# What one face of a PIN-like protein asks of a nanobody

The surface our binder covers is a patch of helices and loops, greasy in places and charged in others, on the DUF5615 family PIN-like protein from Synechococcus elongatus. The binder is a nanobody, a single antibody domain that reaches its target mainly through three loops, CDR1 to CDR3. Everything here, structures and outcomes alike, is computed; nothing was measured at the bench.

The target's sequence: MKLLIDENLSPLLAQYAEQRRGYIAEAVHNIGFKRTSDEEIFAYAITHQQVVVTINYKDFLYLAQRLDPHPGVIVIREAGLSRSQQWERLDAALEYLEDLGTDLINQILEVKGIAEFRILQIPPL

The starting nanobody's sequence: EVQLLESGGGLVQPGGSLRLSCAASGRTFSILAMAWFRQAPGKERELVSEIFSSGNTFYADSVKGRFTISRDNSKNTLYLQMNSLKPEDTAVYYCNAVVEEGGRLLEYWGQGTLVTVSS

Modelled complex:
Amino acid sequence: MKLLIDENLSPLLAQYAEQRRGYIAEAVHNIGFKRTSDEEIFAYAITHQQVVVTINYKDFLYLAQRLDPHPGVIVIREAGLSRSQQWERLDAALEYLEDLGTDLINQILEVKGIAEFRILQIPPL
Amino acid sequence: EVQLLESGGGLVQPGGSLRLSCAASGRTFSILAMAWFRQAPGKERELVSEIFSSGNTFYADSVKGRFTISRDNSKNTLYLQMNSLKPEDTAVYYCNAVVEEGGRLLEYWGQGTLVTVSS
């Protein structure tokens, strides 16, 4: 599983995911795009086979409903998180997915707290 | 539906140049991104370069400074200018598009064009 960290999250999350958990990860901040829409971010993730990590639930839910297949989305639902708190949520989410032993193809993982997760099949089966 | 047709592949000497083209055709679509992938014998398909409707571009490290992606929006045609070609650039090159069609996001692939870089 490869990760793409959206603009609204710290780019250090990509670095931490690589260094601390061994994931291939990239941050949108570091690819040098200007005036990027959520649609373009999702298109980038598709061609790079990346799971998007974002706080923008509504926009990415809408995009995921319209695409089959997609690599998956991780949505951090809590607002106002510090950089370290963002990592705590992503770290916990990655551990949860590792324990399940599954990919996120056509799924959204909602991270509602450090130990509160929900997986949605989007689009539905 | 969208159809992608690549052209411009062939045999070229090291240090030479080629220009690949990919024509997109079909009804009622908006292209969000077009890309070139390549697959060398015995290797996995890899992303070479990508251009988005915004004009943003991506290049794999192995081709930066040598390859230039561009798009003619009036013709829905994608180009890849390949300069300073090396034997390791030998591969089948595939056109890819991510489109919005009827409110859906869909990914399309071409059939590929062979590029051979050899003395």

Numbering runs straight along each chain. At the start, the binder's Phe52 in CDR2 sits against target residues Phe33, Glu40, Ala43 and Tyr44, while its CDR3 reaches Arg66 and Leu67. Each mutation is made on the parent, meaning the best design so far.

## Trial 1: F52I

Q: Would ordering F52I be expected to give me a better binder than I have now?

A: No, a worse binder is predicted, and the parent stays. Phe52, in CDR2, rests on the target's Phe33, Glu40, Ala43 and Tyr44. With isoleucine the model offers no trustworthy placement, so the new contacts are unknown. A likely reason is that isoleucine, though greasy, lacks the flat aromatic ring that sits among these residues.

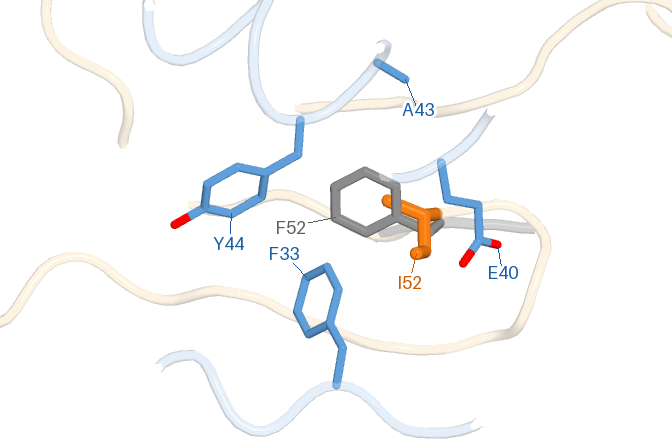
Close-up of F52I laid onto the earlier design's pose, with the old side chain gray, the new one orange and the target's Phe33, Glu40, Ala43 and Tyr44 blue. Dashes in these pictures mark polar contacts in a single prediction; only those that persist from model to model count as bonds in the text.

## Trial 2: N56F

Q: I would be grateful to learn whether the N56F variant is expected to keep, gain or lose binding to the target.

A: It is likely to lose binding, so the parent is kept. Asn56, also in CDR2, touches the target's Phe33, and its side chain hydrogen-bonds to the backbone of Lys34. The variant's pose is too uncertain to read. Phenylalanine's side chain cannot make that hydrogen bond, which probably accounts for some of the loss.

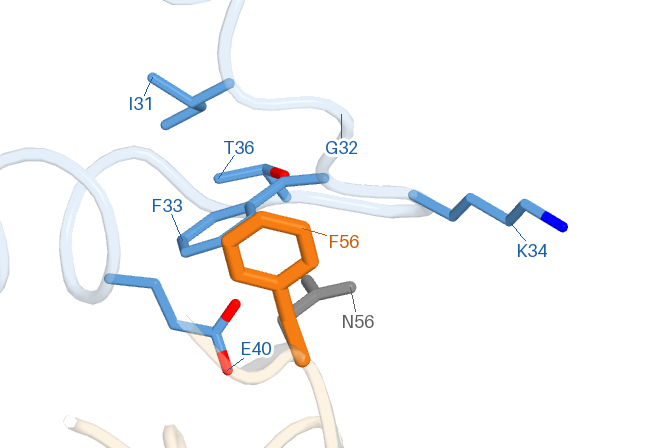
Close-up of N56F laid onto the earlier design's pose, near the target's Phe33, Lys34 and Glu40.

## Trial 3: R104K

Q: Is the R104K variant predicted to be the better binder here?

A: No, it is predicted to be comparable, and the parent does not change. Arg104, in CDR3, only grazes the target's Arg66, and lysine does the same. Both side chains are long and positively charged, so a small effect is unsurprising.

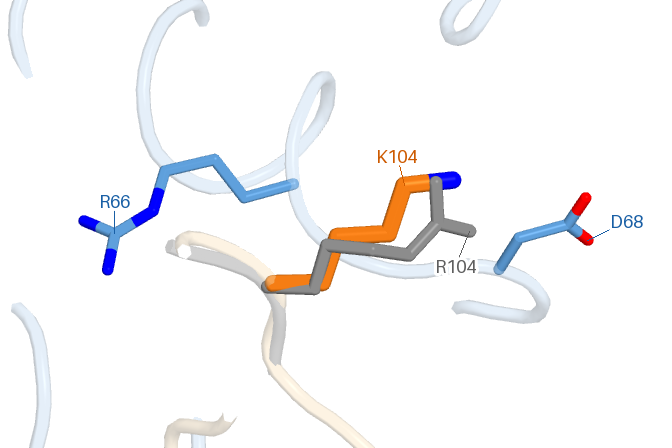
Close-up of R104K, near the target's Arg66 and Asp68.

## Trial 4: N56I

Q: Is it true that N56I would be expected to leave binding to the target unaffected?

A: No, binding is predicted to drop, and the parent stays. This is Asn56 again, with its contact to the target's Phe33 and its side-chain hydrogen bond to the Lys34 backbone. Isoleucine's position cannot be modelled with confidence. Like phenylalanine, it is greasy and cannot replace the hydrogen bond, so the same inference covers both variants.

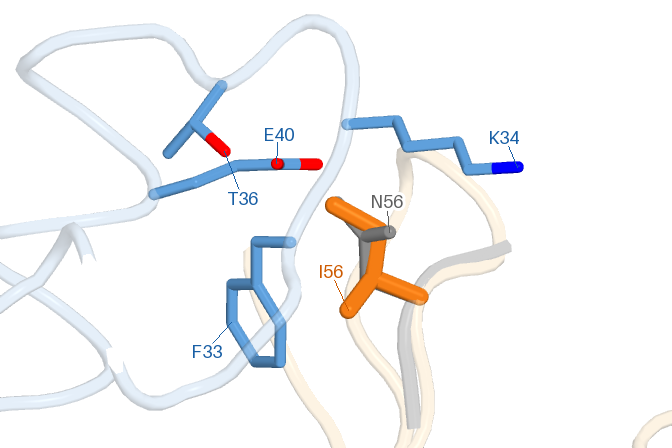
Close-up of N56I laid onto the earlier design's pose, near the target's Phe33, Lys34, Thr36 and Glu40.

## Trial 5: E107M

Q: Would the E107M variant be expected to bind the target less well than the running best?

A: No, it is predicted to bind better, and it becomes the new parent. Glu107, towards the end of CDR3, makes only slight contact with the target's Ile46 and Thr47. Methionine settles against Ile46. A greasy side chain suits a greasy neighbor better than a charged one does, which is the probable reason.

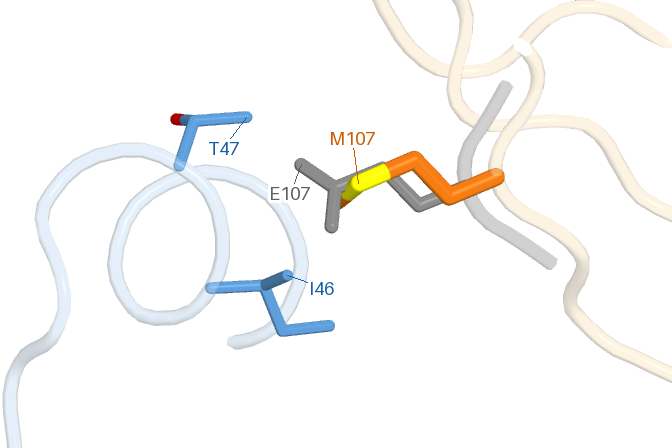
Close-up of E107M, near the target's Ile46 and Thr47.

## Trial 6: V98P

Q: Would ordering V98P be expected to give me a better binder than I have now?

A: No, a much worse binder is predicted, and the E107M parent is kept. Val98, at the start of CDR3, lightly touches the target's Ala43 and Thr47. No dependable pose exists for the proline variant. Both side chains are greasy and similar in size, so lost contact alone hardly explains the fall; proline's stiffening of the backbone may disturb the loop.

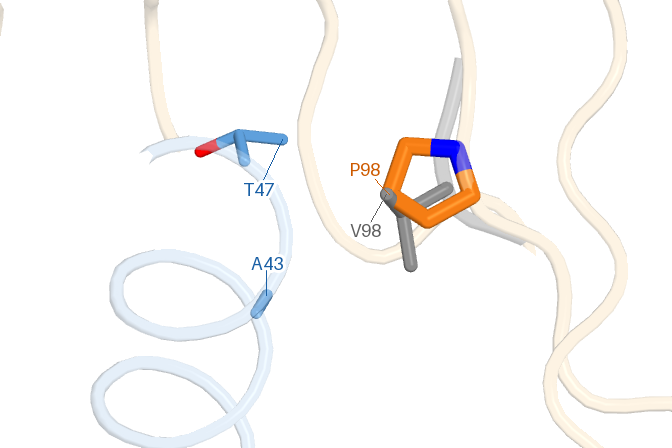
Close-up of V98P laid onto the earlier design's pose, near the target's Ala43 and Thr47.

## Trial 7: S54D

Q: I would be grateful to learn whether the S54D variant is expected to keep, gain or lose binding to the target.

A: It is likely to lose binding, by a wide margin, so the parent stays. Ser54, in CDR2, hydrogen-bonds to the target's Glu40 through both its backbone and its side chain. How aspartate would sit is unclear from the model. Its negative charge would face a negatively charged glutamate, and repulsion is the natural suspect.

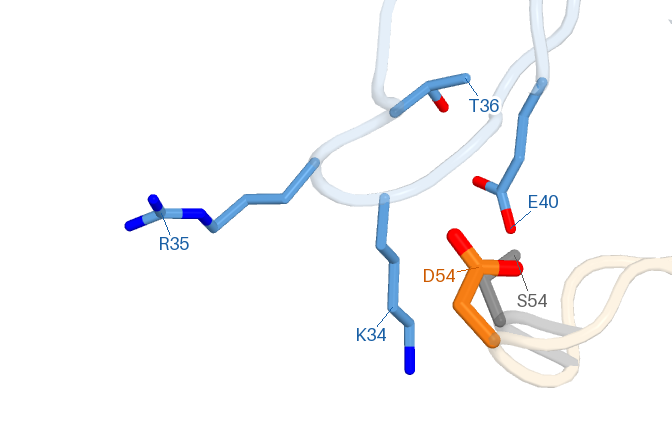
Close-up of S54D, near the target's Lys34, Arg35, Thr36 and Glu40.

## Trial 8: E100L

Q: Is the E100L variant predicted to be the better binder here?

A: Yes, it is predicted to be better, and the parent now carries E107M and E100L. Glu100, in CDR3, has a salt bridge with the target's Arg66 but also lies close to Glu39, which shares its negative charge. Leucine holds no steady contact with the target. Losing a salt bridge should cost something, so relief from the clash of charges with Glu39 may outweigh it.

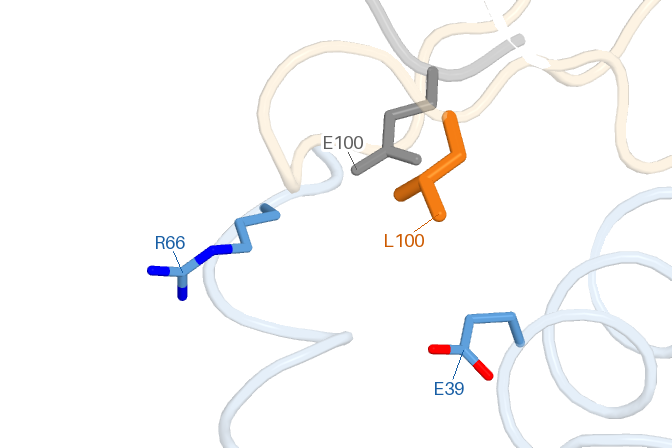
Close-up of E100L, near the target's Glu39 and Arg66.

## Trial 9: F52W/S54T

Q: Is it true that F52W/S54T would be expected to leave binding to the target unaffected?

A: No, binding is predicted to drop sharply, and the parent stays. Phe52 contacts the target's Phe33, Glu40, Ala43 and Tyr44, and Ser54 hydrogen-bonds to Glu40. Neither new residue can be placed reliably. Both replacements are bulkier, so crowding is possible, but the trial cannot say which mutation does the harm.

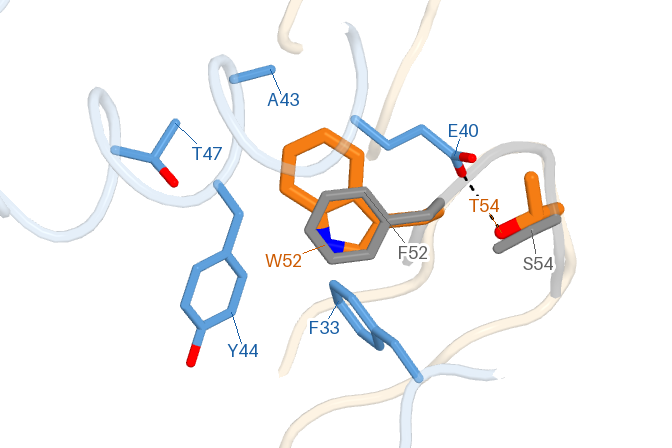
Close-up of F52W and S54T, near the target's Phe33, Glu40, Ala43, Tyr44 and Thr47.

## Trial 10: G102D

Q: Would the G102D variant be expected to bind the target less well than the running best?

A: No, it is predicted to bind about as well, and the parent is unchanged. Gly102, in CDR3, has no lasting contact with the target, and neither does the aspartate. With nothing gained or lost at the interface, a flat result makes sense.

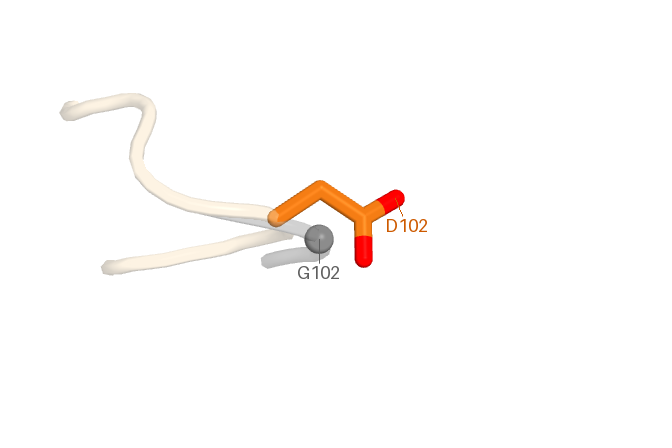
Close-up of G102D, with no target residue close enough to be drawn.

## Trial 11: F52T/N56S

Q: Would ordering F52T/N56S be expected to give me a better binder than I have now?

A: No, a much worse binder is predicted, and the parent stays. Phe52 gives up its ring against the target's Phe33, Glu40, Ala43 and Tyr44, while Asn56 gives up the side chain that touches Phe33 and hydrogen-bonds to the Lys34 backbone. The replacements have no reliable pose. Both are smaller, so lost coverage is plausible, though the shares of blame stay unknown.

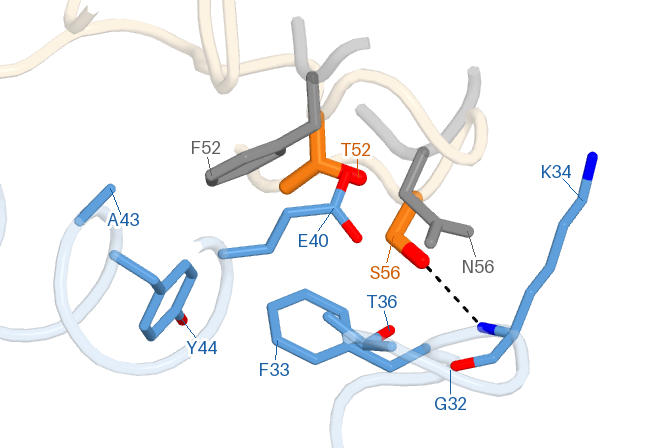
Close-up of N56S and F52T, near the target's Phe33, Lys34, Glu40, Ala43 and Tyr44.

## Trial 12: R104K/L106F

Q: I would be grateful to learn whether the R104K/L106F variant is expected to keep, gain or lose binding to the target.

A: It is likely to gain binding, and both mutations join the parent. In CDR3, Arg104 lies on the target's Arg66; Lys104 covers Gln65 as well. Leu106 has no steady contact, whereas Phe106 rests on Arg66. Elsewhere, the binder's Leu100 now touches Glu39, and Gly103 loses a backbone hydrogen bond to Arg66. R104K was neutral in an earlier parent, so the larger, aromatic Phe106 may matter more, but L106F was never tried alone.

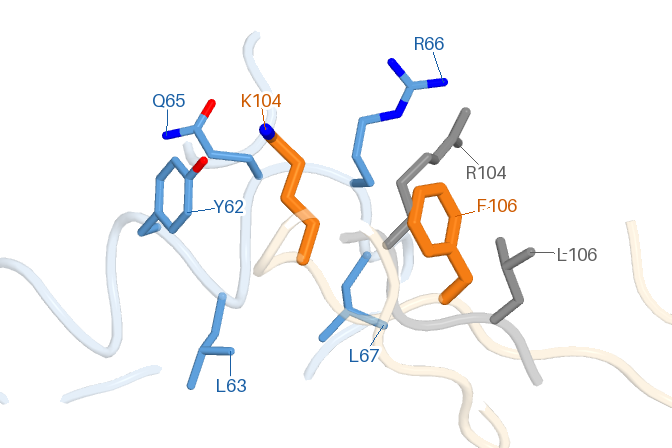
Close-up of R104K and L106F, near the target's Tyr62, Leu63, Gln65, Arg66 and Leu67.

## Trial 13: L32S/G103M

Q: Is the L32S/G103M variant predicted to be the better binder here?

A: No, it is predicted to be far worse, and the parent stays. Leu32, in CDR1, covers the target's Glu39 and Glu40; Ser32 keeps Glu39, with a hydrogen bond, but loses Glu40. In CDR3, Gly103 skims Tyr62 and Leu63, while Met103 sits on Tyr62. Serine's smaller side chain may cover too little, yet these contacts do not explain so large a fall, nor separate the two mutations.

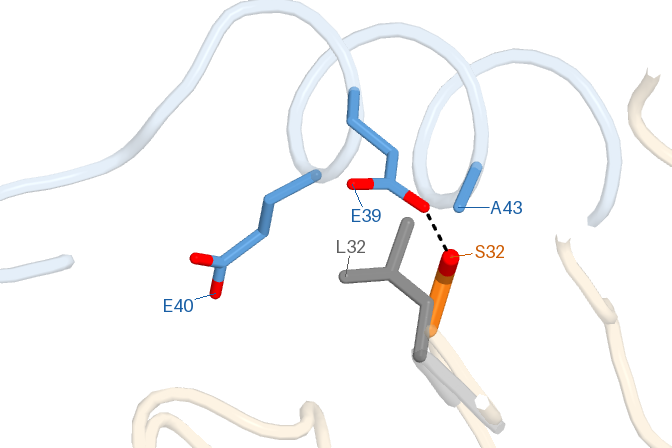
Close-up of L32S, near the target's Glu39, Glu40 and Ala43.

## Trial 14: F52H

Q: Is it true that F52H would be expected to leave binding to the target unaffected?

A: No, binding is predicted to drop sharply, and the parent is kept. Phe52 still sits against the target's Phe33, Glu40, Ala43 and Tyr44, and the model cannot settle where histidine goes. Histidine has an aromatic ring too, but a polar one, so a ring alone seems not to be enough here.

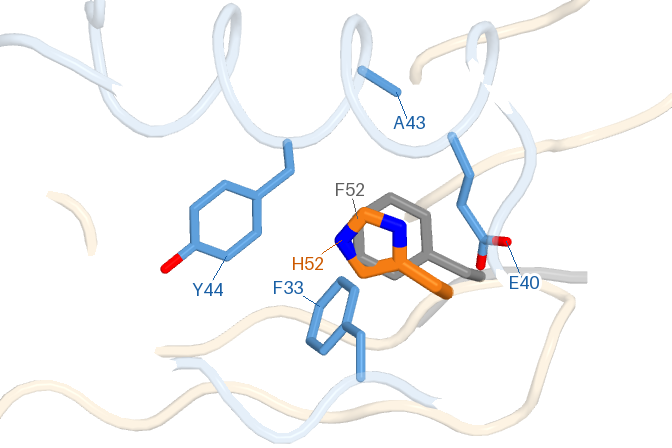
Close-up of F52H, near the target's Phe33, Glu40, Ala43 and Tyr44.

## Trial 15: F52W/L105N

Q: Would the F52W/L105N variant be expected to bind the target less well than the running best?

A: Yes, much less well by prediction, so the parent stays. Phe52 has its usual four neighbors on the target. Leu105, in CDR3, lies on Phe42 and Leu63 and shares a backbone-to-backbone hydrogen bond with Leu63. Neither replacement has a trustworthy pose. Polar asparagine is a poor match for those greasy residues, but tryptophan may contribute just as much to the loss.

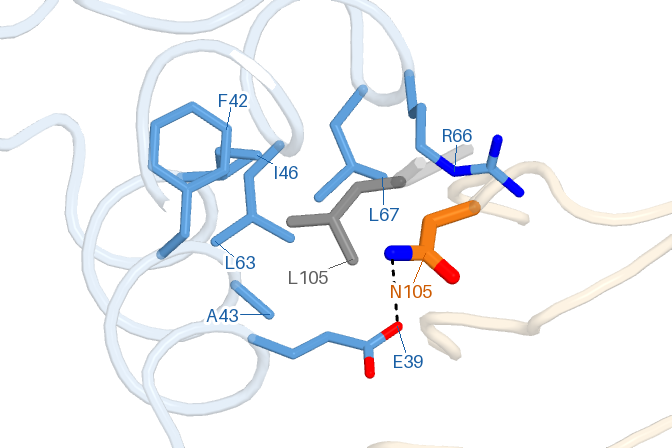
Close-up of L105N, near the target's Phe42, Ala43, Leu63 and Arg66.

## Trial 16: F52A

Q: Would ordering F52A be expected to give me a better binder than I have now?

A: No, a much worse binder is predicted, and the parent stays. Here Phe52 is cut back on its own, exposing its dependence on Phe33, Glu40, Ala43 and Tyr44 of the target. The variant's pose is not reliable, but alanine is too small to fill the space of a phenyl ring, which probably explains the fall.

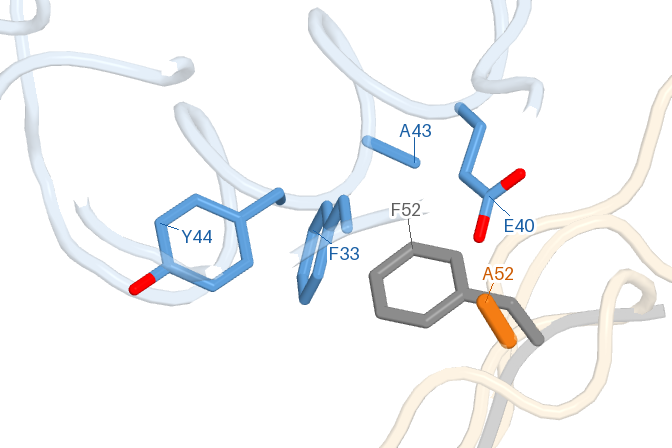
Close-up of F52A, near the target's Phe33, Glu40, Ala43 and Tyr44.

## Trial 17: L32H/K104M

Q: I would be grateful to learn whether the L32H/K104M variant is expected to keep, gain or lose binding to the target.

A: It is likely to lose binding, heavily, and the parent stands. His32 keeps the target's Glu39 but loses Glu40. Met104 keeps Arg66 but loses Gln65, and the binder's Leu105 no longer touches Leu63. Reduced coverage is a fair inference, though the two mutations cannot be told apart.

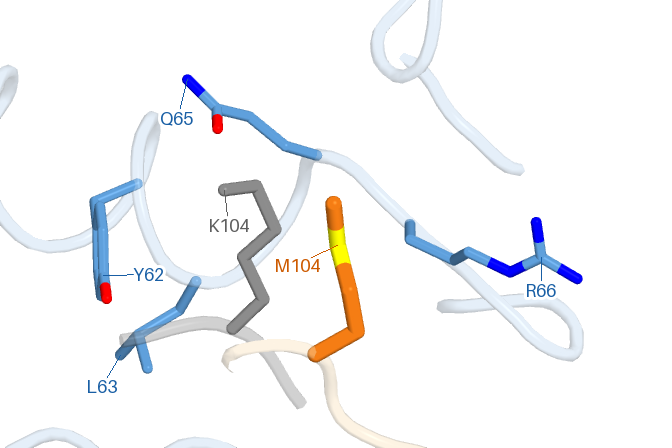
Close-up of K104M, near the target's Tyr62, Leu63, Gln65 and Arg66.

## What this target wants from a binder

The best design carries E100L, R104K, L106F and E107M, and is predicted to be far better than the start, with moderate confidence in its interface.

The final sequence: EVQLLESGGGLVQPGGSLRLSCAASGRTFSILAMAWFRQAPGKERELVSEIFSSGNTFYADSVKGRFTISRDNSKNTLYLQMNSLKPEDTAVYYCNAVVLEGGKLFMYWGQGTLVTVSS

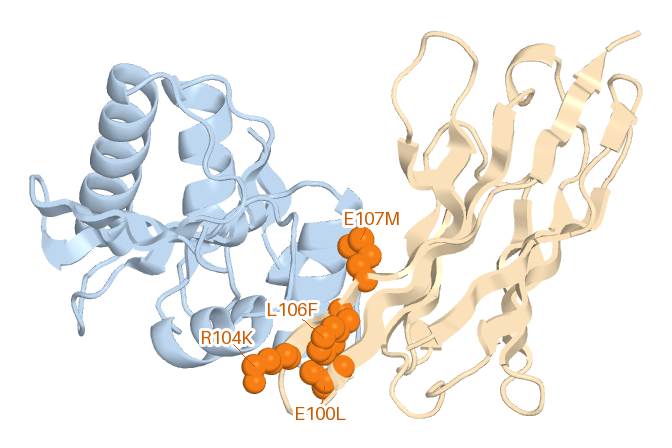
The whole final complex, target pale blue and binder pale orange, with the side chains that differ from the start as orange spheres.

The predictions favor keeping CDR2 as it began. Position 52 wants phenylalanine, beside the target's Phe33, Glu40, Ala43 and Tyr44: isoleucine, histidine and alanine all lose on their own, and tryptophan and threonine appear only in losing pairs. Position 56 wants asparagine, whose side chain bonds to the Lys34 backbone; greasy replacements lose. Position 54 favors serine beside Glu40, and a negative charge there is best avoided.

In CDR3, the predictions favor greasy side chains at 107, against Ile46, and at 100, near Glu39, where a negative charge seems unwelcome. Phenylalanine at 106 with lysine at 104 helps as a pair, while lysine alone was neutral. Proline at 98 is best avoided. Leucine at 32 and 105 looks worth keeping, though more tentatively, since each was changed only alongside another mutation.